Designing a minibinder against TsaA

The target is the tRNA-Thr(GGU) m(6)t(6)A37 methyltransferase TsaA from Methanomicrobiales.

Target sequence: MTTVECVPIGFVRSPYRVRGDAPRQGRLVDTVAEIHIYDAYLPGLEDIERSSHLIVLYWLDRAERGLLRATPPGETRERGVFSTRSPARPNPIGLGIVDLVRRNGGVLVVRGLDALDGTPVLDIKPYSPEIDCIPGATGGWRIKKEAGSGAA

Starting binder: MSKYYKKIKKVIDKLAKEFPNFEFKYEKNGENEAWFGTNKDTGIEYQYGYDEEDKTWKIFEIDYDGGNESAKLKEQFKSLDDLEAAAREYLSR

Backbone model:
């Protein structure tokens, strides 16, 4: 089996220290956090402020690995892990869409990142609505209470 | 709310009085229903439900990490009374 190597480009500074601290509290999506980019990758930040929102890929280094099944919150049965957003999966890659508030050198100040303090960052891409947004998409992992109440 | 989740509500109402540090909330999305209980101080969250296929009452703990979530099954029971007793233990931790 072939492996691939990822080298973190930086790390998160956030108020969330241990698993369970972060963002069960939906209001904390407004919490400001920092992404610190290592010096070797600073040239990659050129022009990043042209984007109002970023896609952040990060490694959930505290997650259990190797699980192929998980139960979404609000459901009672397991599903295949790739139909869920469980952190306990073969490669625990987190994906966040964040507001870029400002940049101070190698530090990105962002809003809406709910990763734990010290979480390795793997990559950053600009969020592009023309590419990344599919308003008509259906299904998903967890349906919030504001999702259509079909009976109403 | 289904009849099963109304029965869970009666348990939740008792637990809410016993454990004021927890906030309980009912959610329904499509056919899926759940009761959630969240410790206001620590953020630990439990989910309570009934599975009609295997006819068991279930307690899950929500496993949350960096925008990723799952419900990890803690225990399941054939009777609601057993669920209540176990829930009381989990909330006491």
């Amino acid at each position: 089996m072939t492996t691939v190597e990822c080298v973190p480009i930086g790390f998160v500074r956030s108020p969330y220290r241990v698993r369970g601290d972060a963002p069960r509290q939906g209001r904390l999506v407004d919490t400001v956090a920092e992404i610190h980019i290592y010096d070797a990758y600073l040239p990659g930040l050129e022009d990043i402020e042209r984007s109002s929102h970023l896609i952040v890929l990060y490694w959930l280094d505290r997650a259990e690995r190797g699980l192929l099944r998980a139960t979404p919150p609000g459901e009672t049965r397991e599903r295949g892990v790739f139909s869920t957003r469980s952190p306990a999966r073969p490669n625990p890659i987190g994906l966040g869409i964040v507001d870029l508030v400002r940049r101070n050198g190698g530090v990105l100040v962002v809003r809406g990142l709910d990763a734990l303090d010290g979480t390795p960052v793997l990559d950053i891409k600009p969020y592009s609505p023309e590419i990344d947004c599919i308003p008509g998409a259906t299904g998903g992992w967890r349906i919030k209470k504001e999702a259509g109440s079909g009976a109403a | 709310m289904s009849k099963y989740y109304k029965k869970i509500k009666k348990v939740i109402d008792k637990l809410a009085k016993e454990f004021p540090n927890f906030e309980f909330k009912y959610e329904k999305n499509g056919e899926n229903e759940a009761w959630f209980g969240t410790n206001k101080d620590t953020g630990i969250e439990y989910q309570y439900g009934y599975d009609e296929e295997d006819k068991t009452w279930k307690i899950f703990e929500i496993d949350y990490d960096g925008g990723n979530e799952s419900a990890k099954l803690k225990e399941q029971f054939k009777s609601l009374d057993d669920l209540e007793a176990a829930a009381r233990e989990y909330l006491s931790r």

All structures and binding effects here are computed, not measured.

1. By your best estimate, does Y64L/S70M strengthen, weaken or preserve the starting binder's predicted binding? Result: It preserves it. On binder strand 5, S70 touches target S86, and methionine extends that contact to A70 and A88. On strand 4, position 64 only grazes the target as either tyrosine or leucine. The added packing brings no net gain, so the start remains the running best.

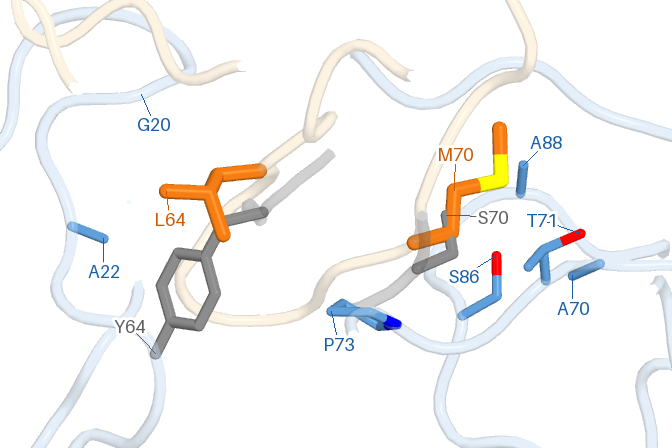
Y64L/S70M near target A22, A70, S86 and A88, with old side chains gray, new ones orange and target residues blue. Here and below, any dashes link polar atoms that lie close in one sampled model; some don't hold up in repeat predictions, and the text doesn't count them.

2. True or false: Y64L alone is predicted to outperform the running best. Result: False, the two tie. Tyrosine brushes target R19, R24 and D114, and leucine still brushes both arginines. Such glancing contacts seem to give the ring little to do, and Y64 stays.

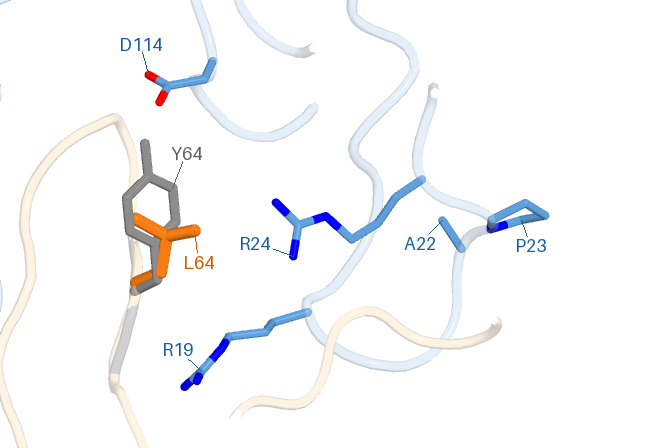
Y64L with target R19, R24 and D114.

3. Is the D65Y mutant predicted to be the better binder? Result: Yes, and it becomes the running best. On strand 4, aspartate touches only target L60 and P87. Tyrosine adds R19, R62, A63 and L116, and hydrogen-bonds to D61 and to the backbone of D61 and R62. A large ring with a polar tip appears to suit this site, where nonpolar side chains lie beside available backbone groups.

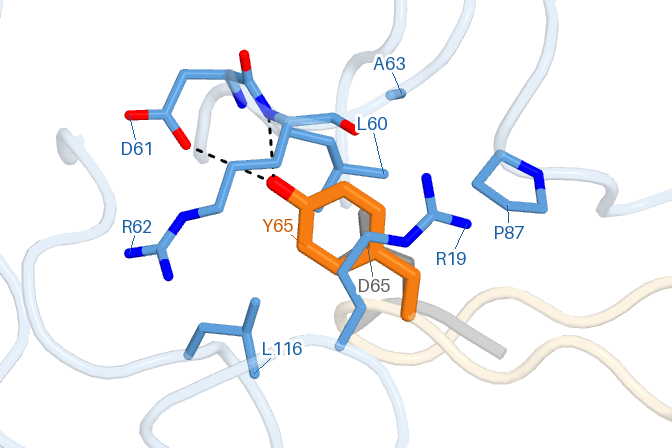
D65Y among target R19, L60, D61, R62, A63, P87 and L116.

4. What does A71V do to predicted affinity? Result: It reduces it. Both residues rest against target T71 and pair with it backbone to backbone. Valine also reaches target P73, but binder I62 loses its own contact with that proline. The branched side chain may crowd a snug spot, so A71 stays.

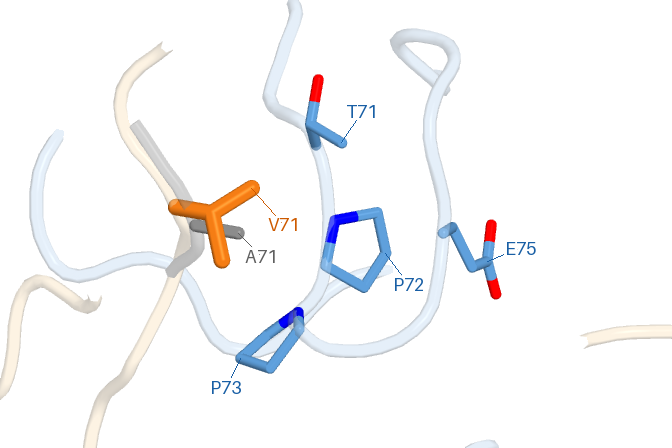
A71V beside target T71 and P73.

5. Is the N32H mutant expected to bind less well than the running best? Result: No, just as well. On strand 2, asparagine and histidine both lie against target E75. The ring finds no new partner and is not kept.

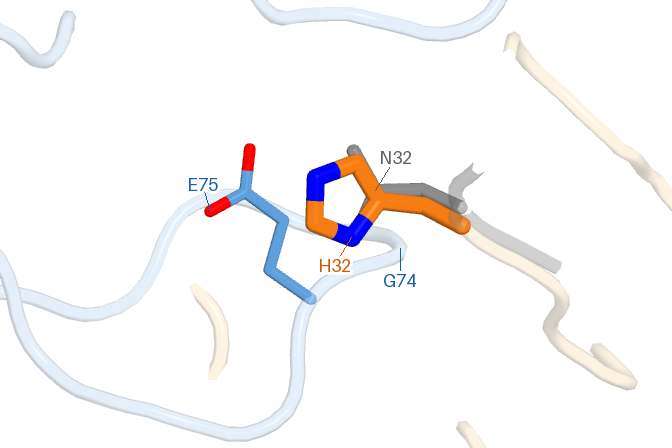
N32H with target G74 and E75.

6. Would you estimate that E27V/A34L strengthens, weakens or preserves binding? Result: It preserves it, by this estimate. Valine gives up the salt bridges from binder strand 1 to target R24 and R142. On strand 2, leucine extends alanine's contact with target G74 to E75 and T76. A loss and a gain may cancel, or neither may matter much. Both replacements are dropped.

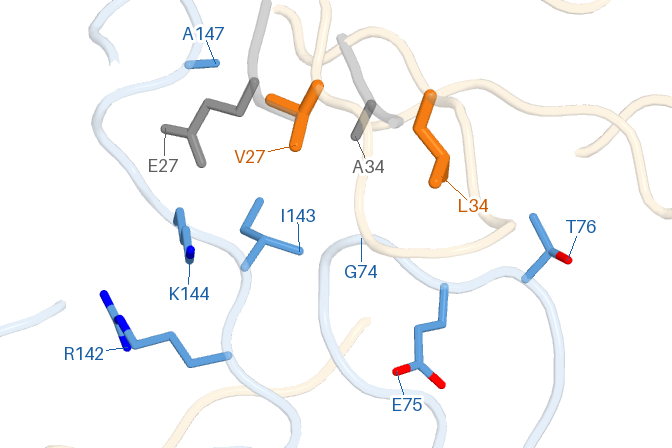
E27V/A34L with target G74, E75, T76 and R142.

7. True or false: the S70R mutant would outperform the running best in modelled binding. Result: True, and S70R joins D65Y in the running best. Arginine keeps serine's contact with target S86, reaches A88 and forms a salt bridge with E64. Methionine also reached A88 without benefit in mutant 1, which suggests that the charge pairing is what helps.

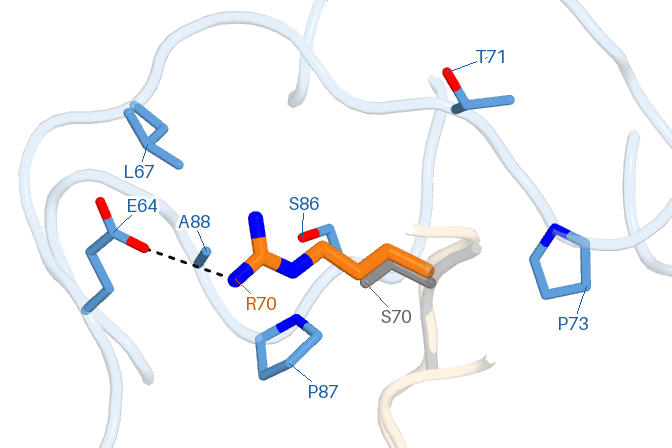
S70R with target E64, S86 and A88.

8. Is F60S/D63L predicted to give a better binder? Result: No, a far worse one, and it is discarded. On strand 4, F60 covers target T71 and T76 while D63 forms a salt bridge with target R19. Neither replacement holds a steady contact, and binder Y65 also loses its hydrogen bonds to target D61 and R62. The damage thus spreads along the strand, though it cannot be assigned to either replacement alone.

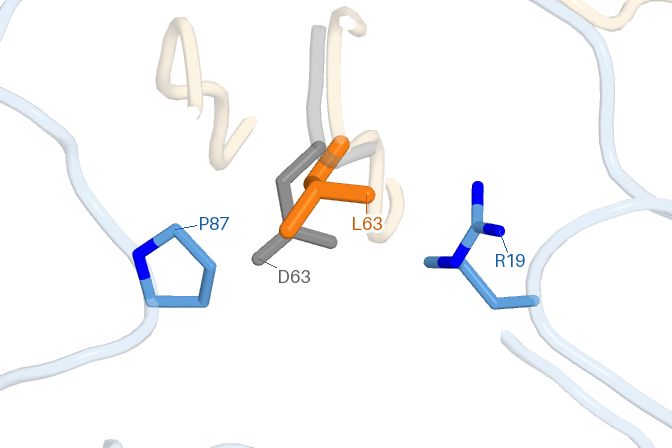
The D63L replacement with target R19 and P87.

9. What does Y65F do to computed affinity? Result: It lowers it, so tyrosine stays. Phenylalanine retains the packing against target L60, R62, A63, P87 and L116, but loses the R19 contact and the hydrogen bonds to D61 and R62. The two side chains differ only by a hydroxyl, which points to that group as part of tyrosine's advantage.

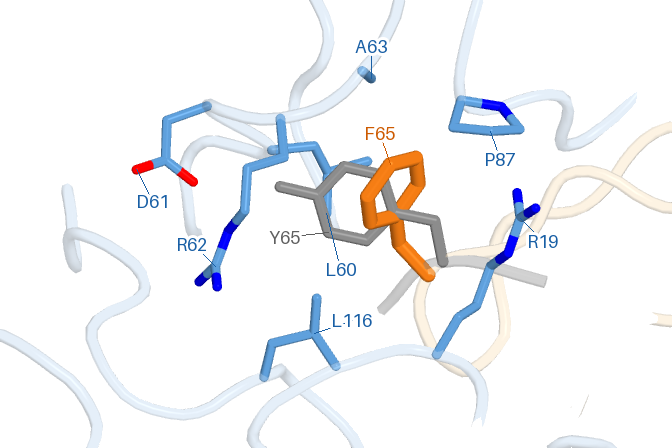
Y65F among target R19, L60, D61, R62, A63, P87 and L116.

10. Is the N29E mutant predicted to bind less well than the running best? Result: No, about equally. In the running best, this strand 1 asparagine only skims target W141, R142 and I143. Glutamate skims R142 without forming a steady salt bridge. A nearby opposite charge seems insufficient, and N29 stays.

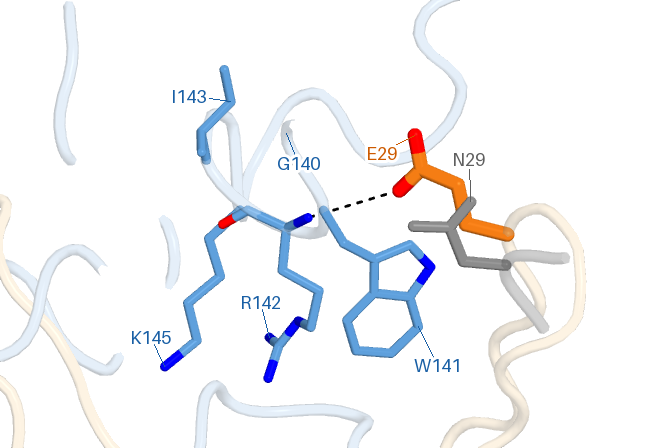
N29E near target W141, R142 and I143.

11. What is your estimate for A71S: stronger, weaker or unchanged binding? Result: Weaker, by this estimate, so alanine stays. Serine keeps both the backbone pairing and the packing with target T71, so the contacts do not explain the loss. Taken with valine's result, it suggests that the position prefers a side chain that is both small and nonpolar.

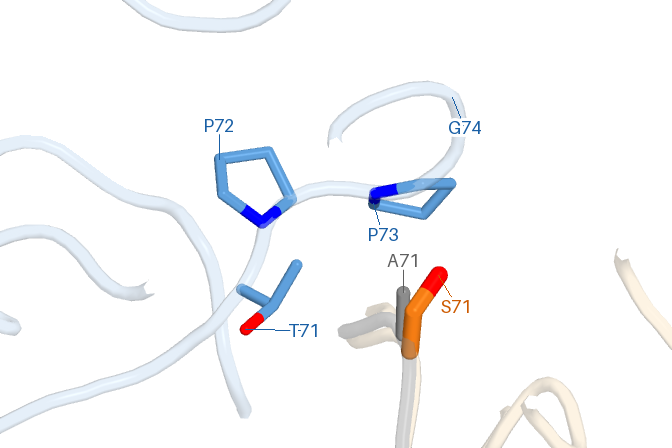
A71S beside target T71 and P73.

12. True or false: the F60R mutant is predicted to outperform the running best. Result: False, it underperforms and is dropped. Like phenylalanine, arginine lies on target T71 and T76, and it adds a hydrogen bond to the T76 backbone. Binder D51, however, loses its packing against target R77. A flat, nonpolar ring probably covers the two threonines better than a flexible, charged chain.

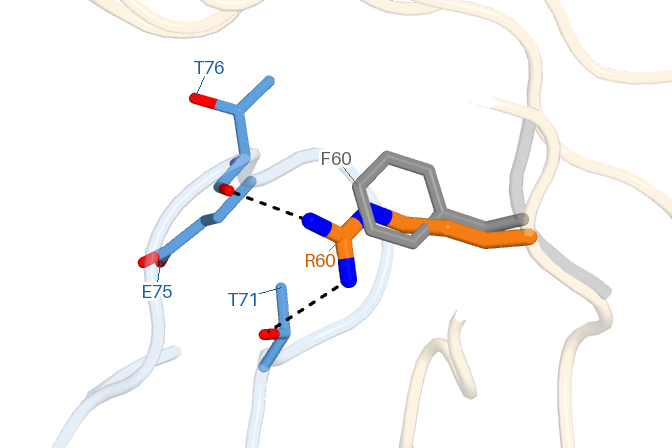
F60R against target T71 and T76.

13. Is N32L predicted to make the better binder? Result: No, a comparable one. Leucine touches target E75 just as asparagine does, and a new hydrogen bond from binder Y64 to target R24 brings no evident benefit. Position 32 seems indifferent to polarity, and N32 stays.

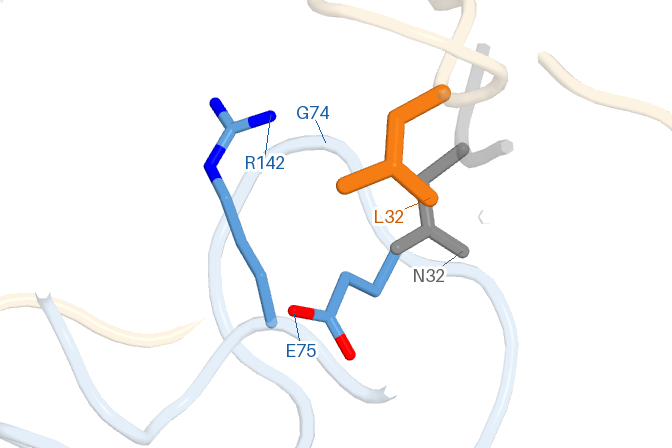
N32L with target G74 and E75.

14. What does E69Y do to predicted affinity? Result: It leaves it about the same and is not kept. On strand 5, glutamate touches target P73 and W141 and pairs with the R85 backbone. Tyrosine trades the W141 contact for packing on R85 and adds a backbone bond to S86. Both retain the P73 contact and the R85 pairing, which may matter more than side-chain identity.

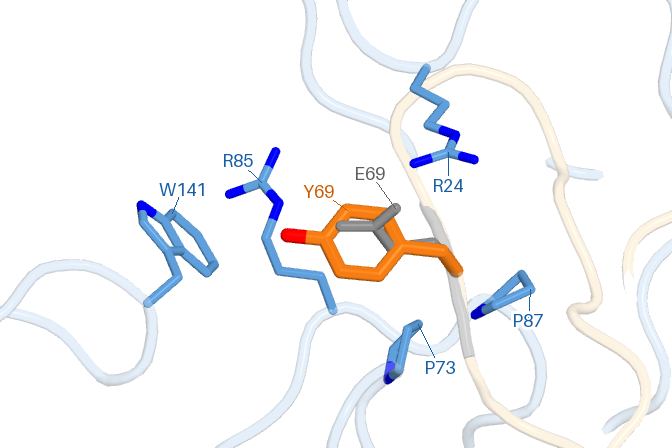
E69Y with target P73, R85 and W141.

15. Is the G67S/E69A mutant expected to bind less well than the running best? Result: No, it binds better in the prediction, and both replacements are carried forward. In the loop between binder strands 4 and 5, serine keeps glycine's backbone bond to target D114 and adds a side-chain hydrogen bond to it. Alanine gives up target W141 but retains P73 and the R85 pairing. Elsewhere, binder G43 and E45 engage target R24, and the binder's Y64 backbone bonds to target R19. The serine hydroxyl is a plausible contributor, but neither replacement is tested alone.

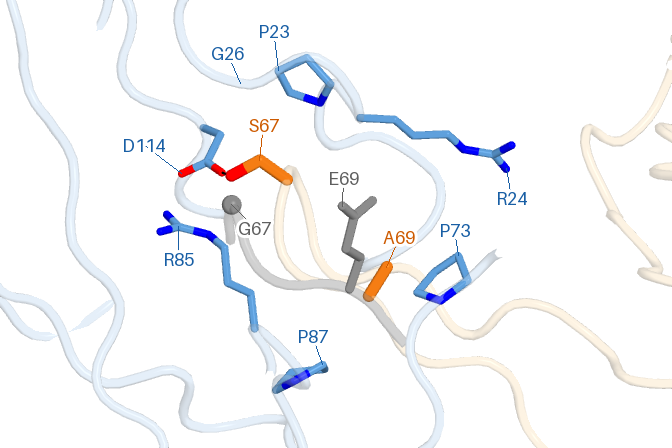
G67S/E69A with target R24, P73, R85 and D114.

16. In this new background, would you estimate that N32H strengthens, weakens or preserves binding? Result: It preserves it, by this estimate. Histidine again simply takes over asparagine's contact with target E75. Binder Y65 regains a hydrogen bond to the target D61 side chain, lost in mutant 15, to no apparent effect. The running best is unchanged.

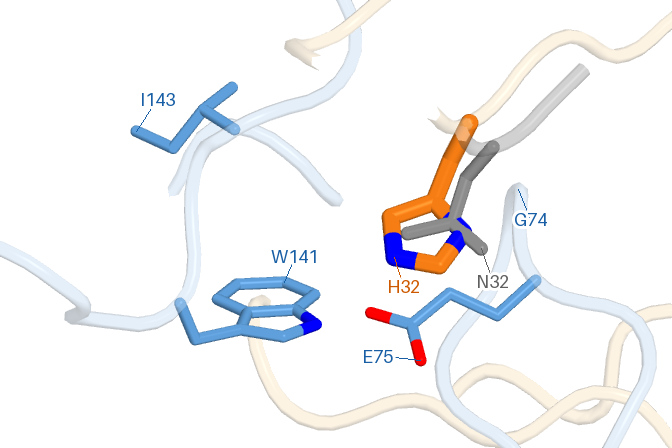
N32H near target G74, E75 and W141.

17. True or false: Y65D/A69E would outperform the running best in computed binding. Result: False, it underperforms and is discarded. Both positions return to their starting residues. Aspartate touches only target L60 and L116, losing most of tyrosine's packing and its bonds to the D61 and R62 backbone. Glutamate keeps alanine's contacts and adds salt bridges to target R24 and R27. Given mutant 3, the missing tyrosine is the likelier cause, and the new charge pairs do not make up for it.

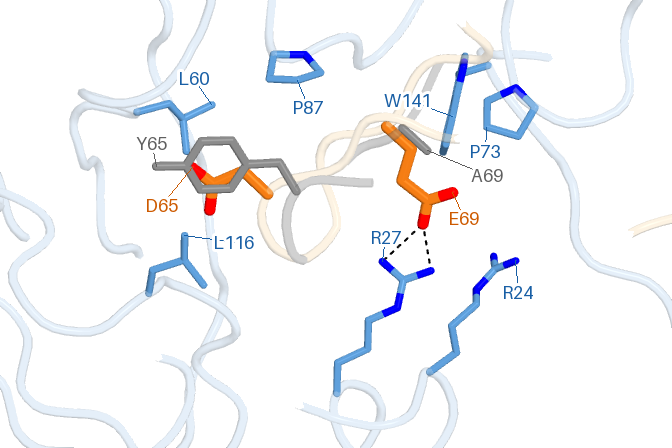
Y65D/A69E with target R24, R27, L60, P73 and L116.

18. Is the N32H/L80I mutant predicted to be the better binder? Result: No, it is comparable, and neither replacement is kept. Position 32 still touches target E75, while position 80, in binder helix 2, has no lasting target contact as leucine or isoleucine.

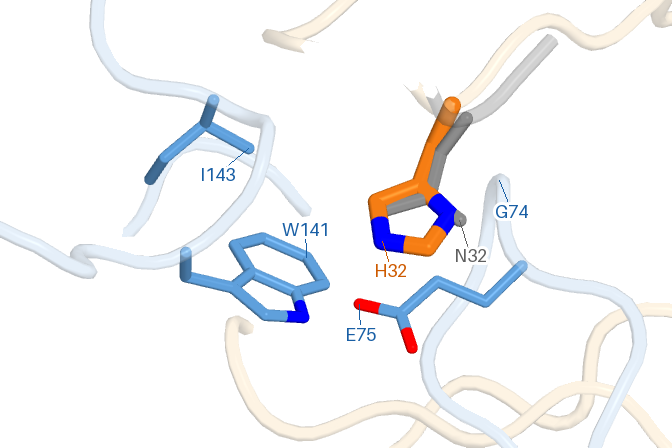
The N32H replacement with target G74 and E75.

The best design overall is mutant 15, which carries D65Y/G67S/E69A/S70R. It is predicted to bind far better than the start, with a confidently modelled interface.

Final binder: MSKYYKKIKKVIDKLAKEFPNFEFKYEKNGENEAWFGTNKDTGIEYQYGYDEEDKTWKIFEIDYYGSNARAKLKEQFKSLDDLEAAAREYLSR

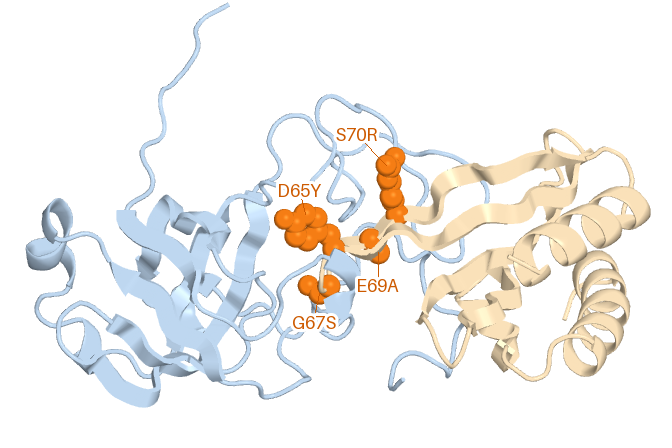
The final complex, with the target pale blue, the binder pale orange and the side chains that differ from the start as orange spheres.

The predictions favor a binder that grips TsaA's loops with strands 4 and 5 and the turn between them. Position 65 wants tyrosine, its ring packed among target L60, P87 and L116 and its hydroxyl bonded to the D61 and R62 backbone. Position 70 favors arginine, which reaches target E64. Position 60 prefers phenylalanine over target T71 and T76, and position 71 prefers alanine where its backbone pairs with T71. Serine at 67, bonded to target D114, is favored together with alanine at 69. Binder D63, paired with target R19, is worth retaining, though it is never changed alone.

The predictions argue against aspartate or phenylalanine at 65, valine or serine at 71, arginine at 60, and losing F60 and D63 together. The replacements tried at binder positions 27, 29, 32, 34, 64 and 80 offer no predicted gain.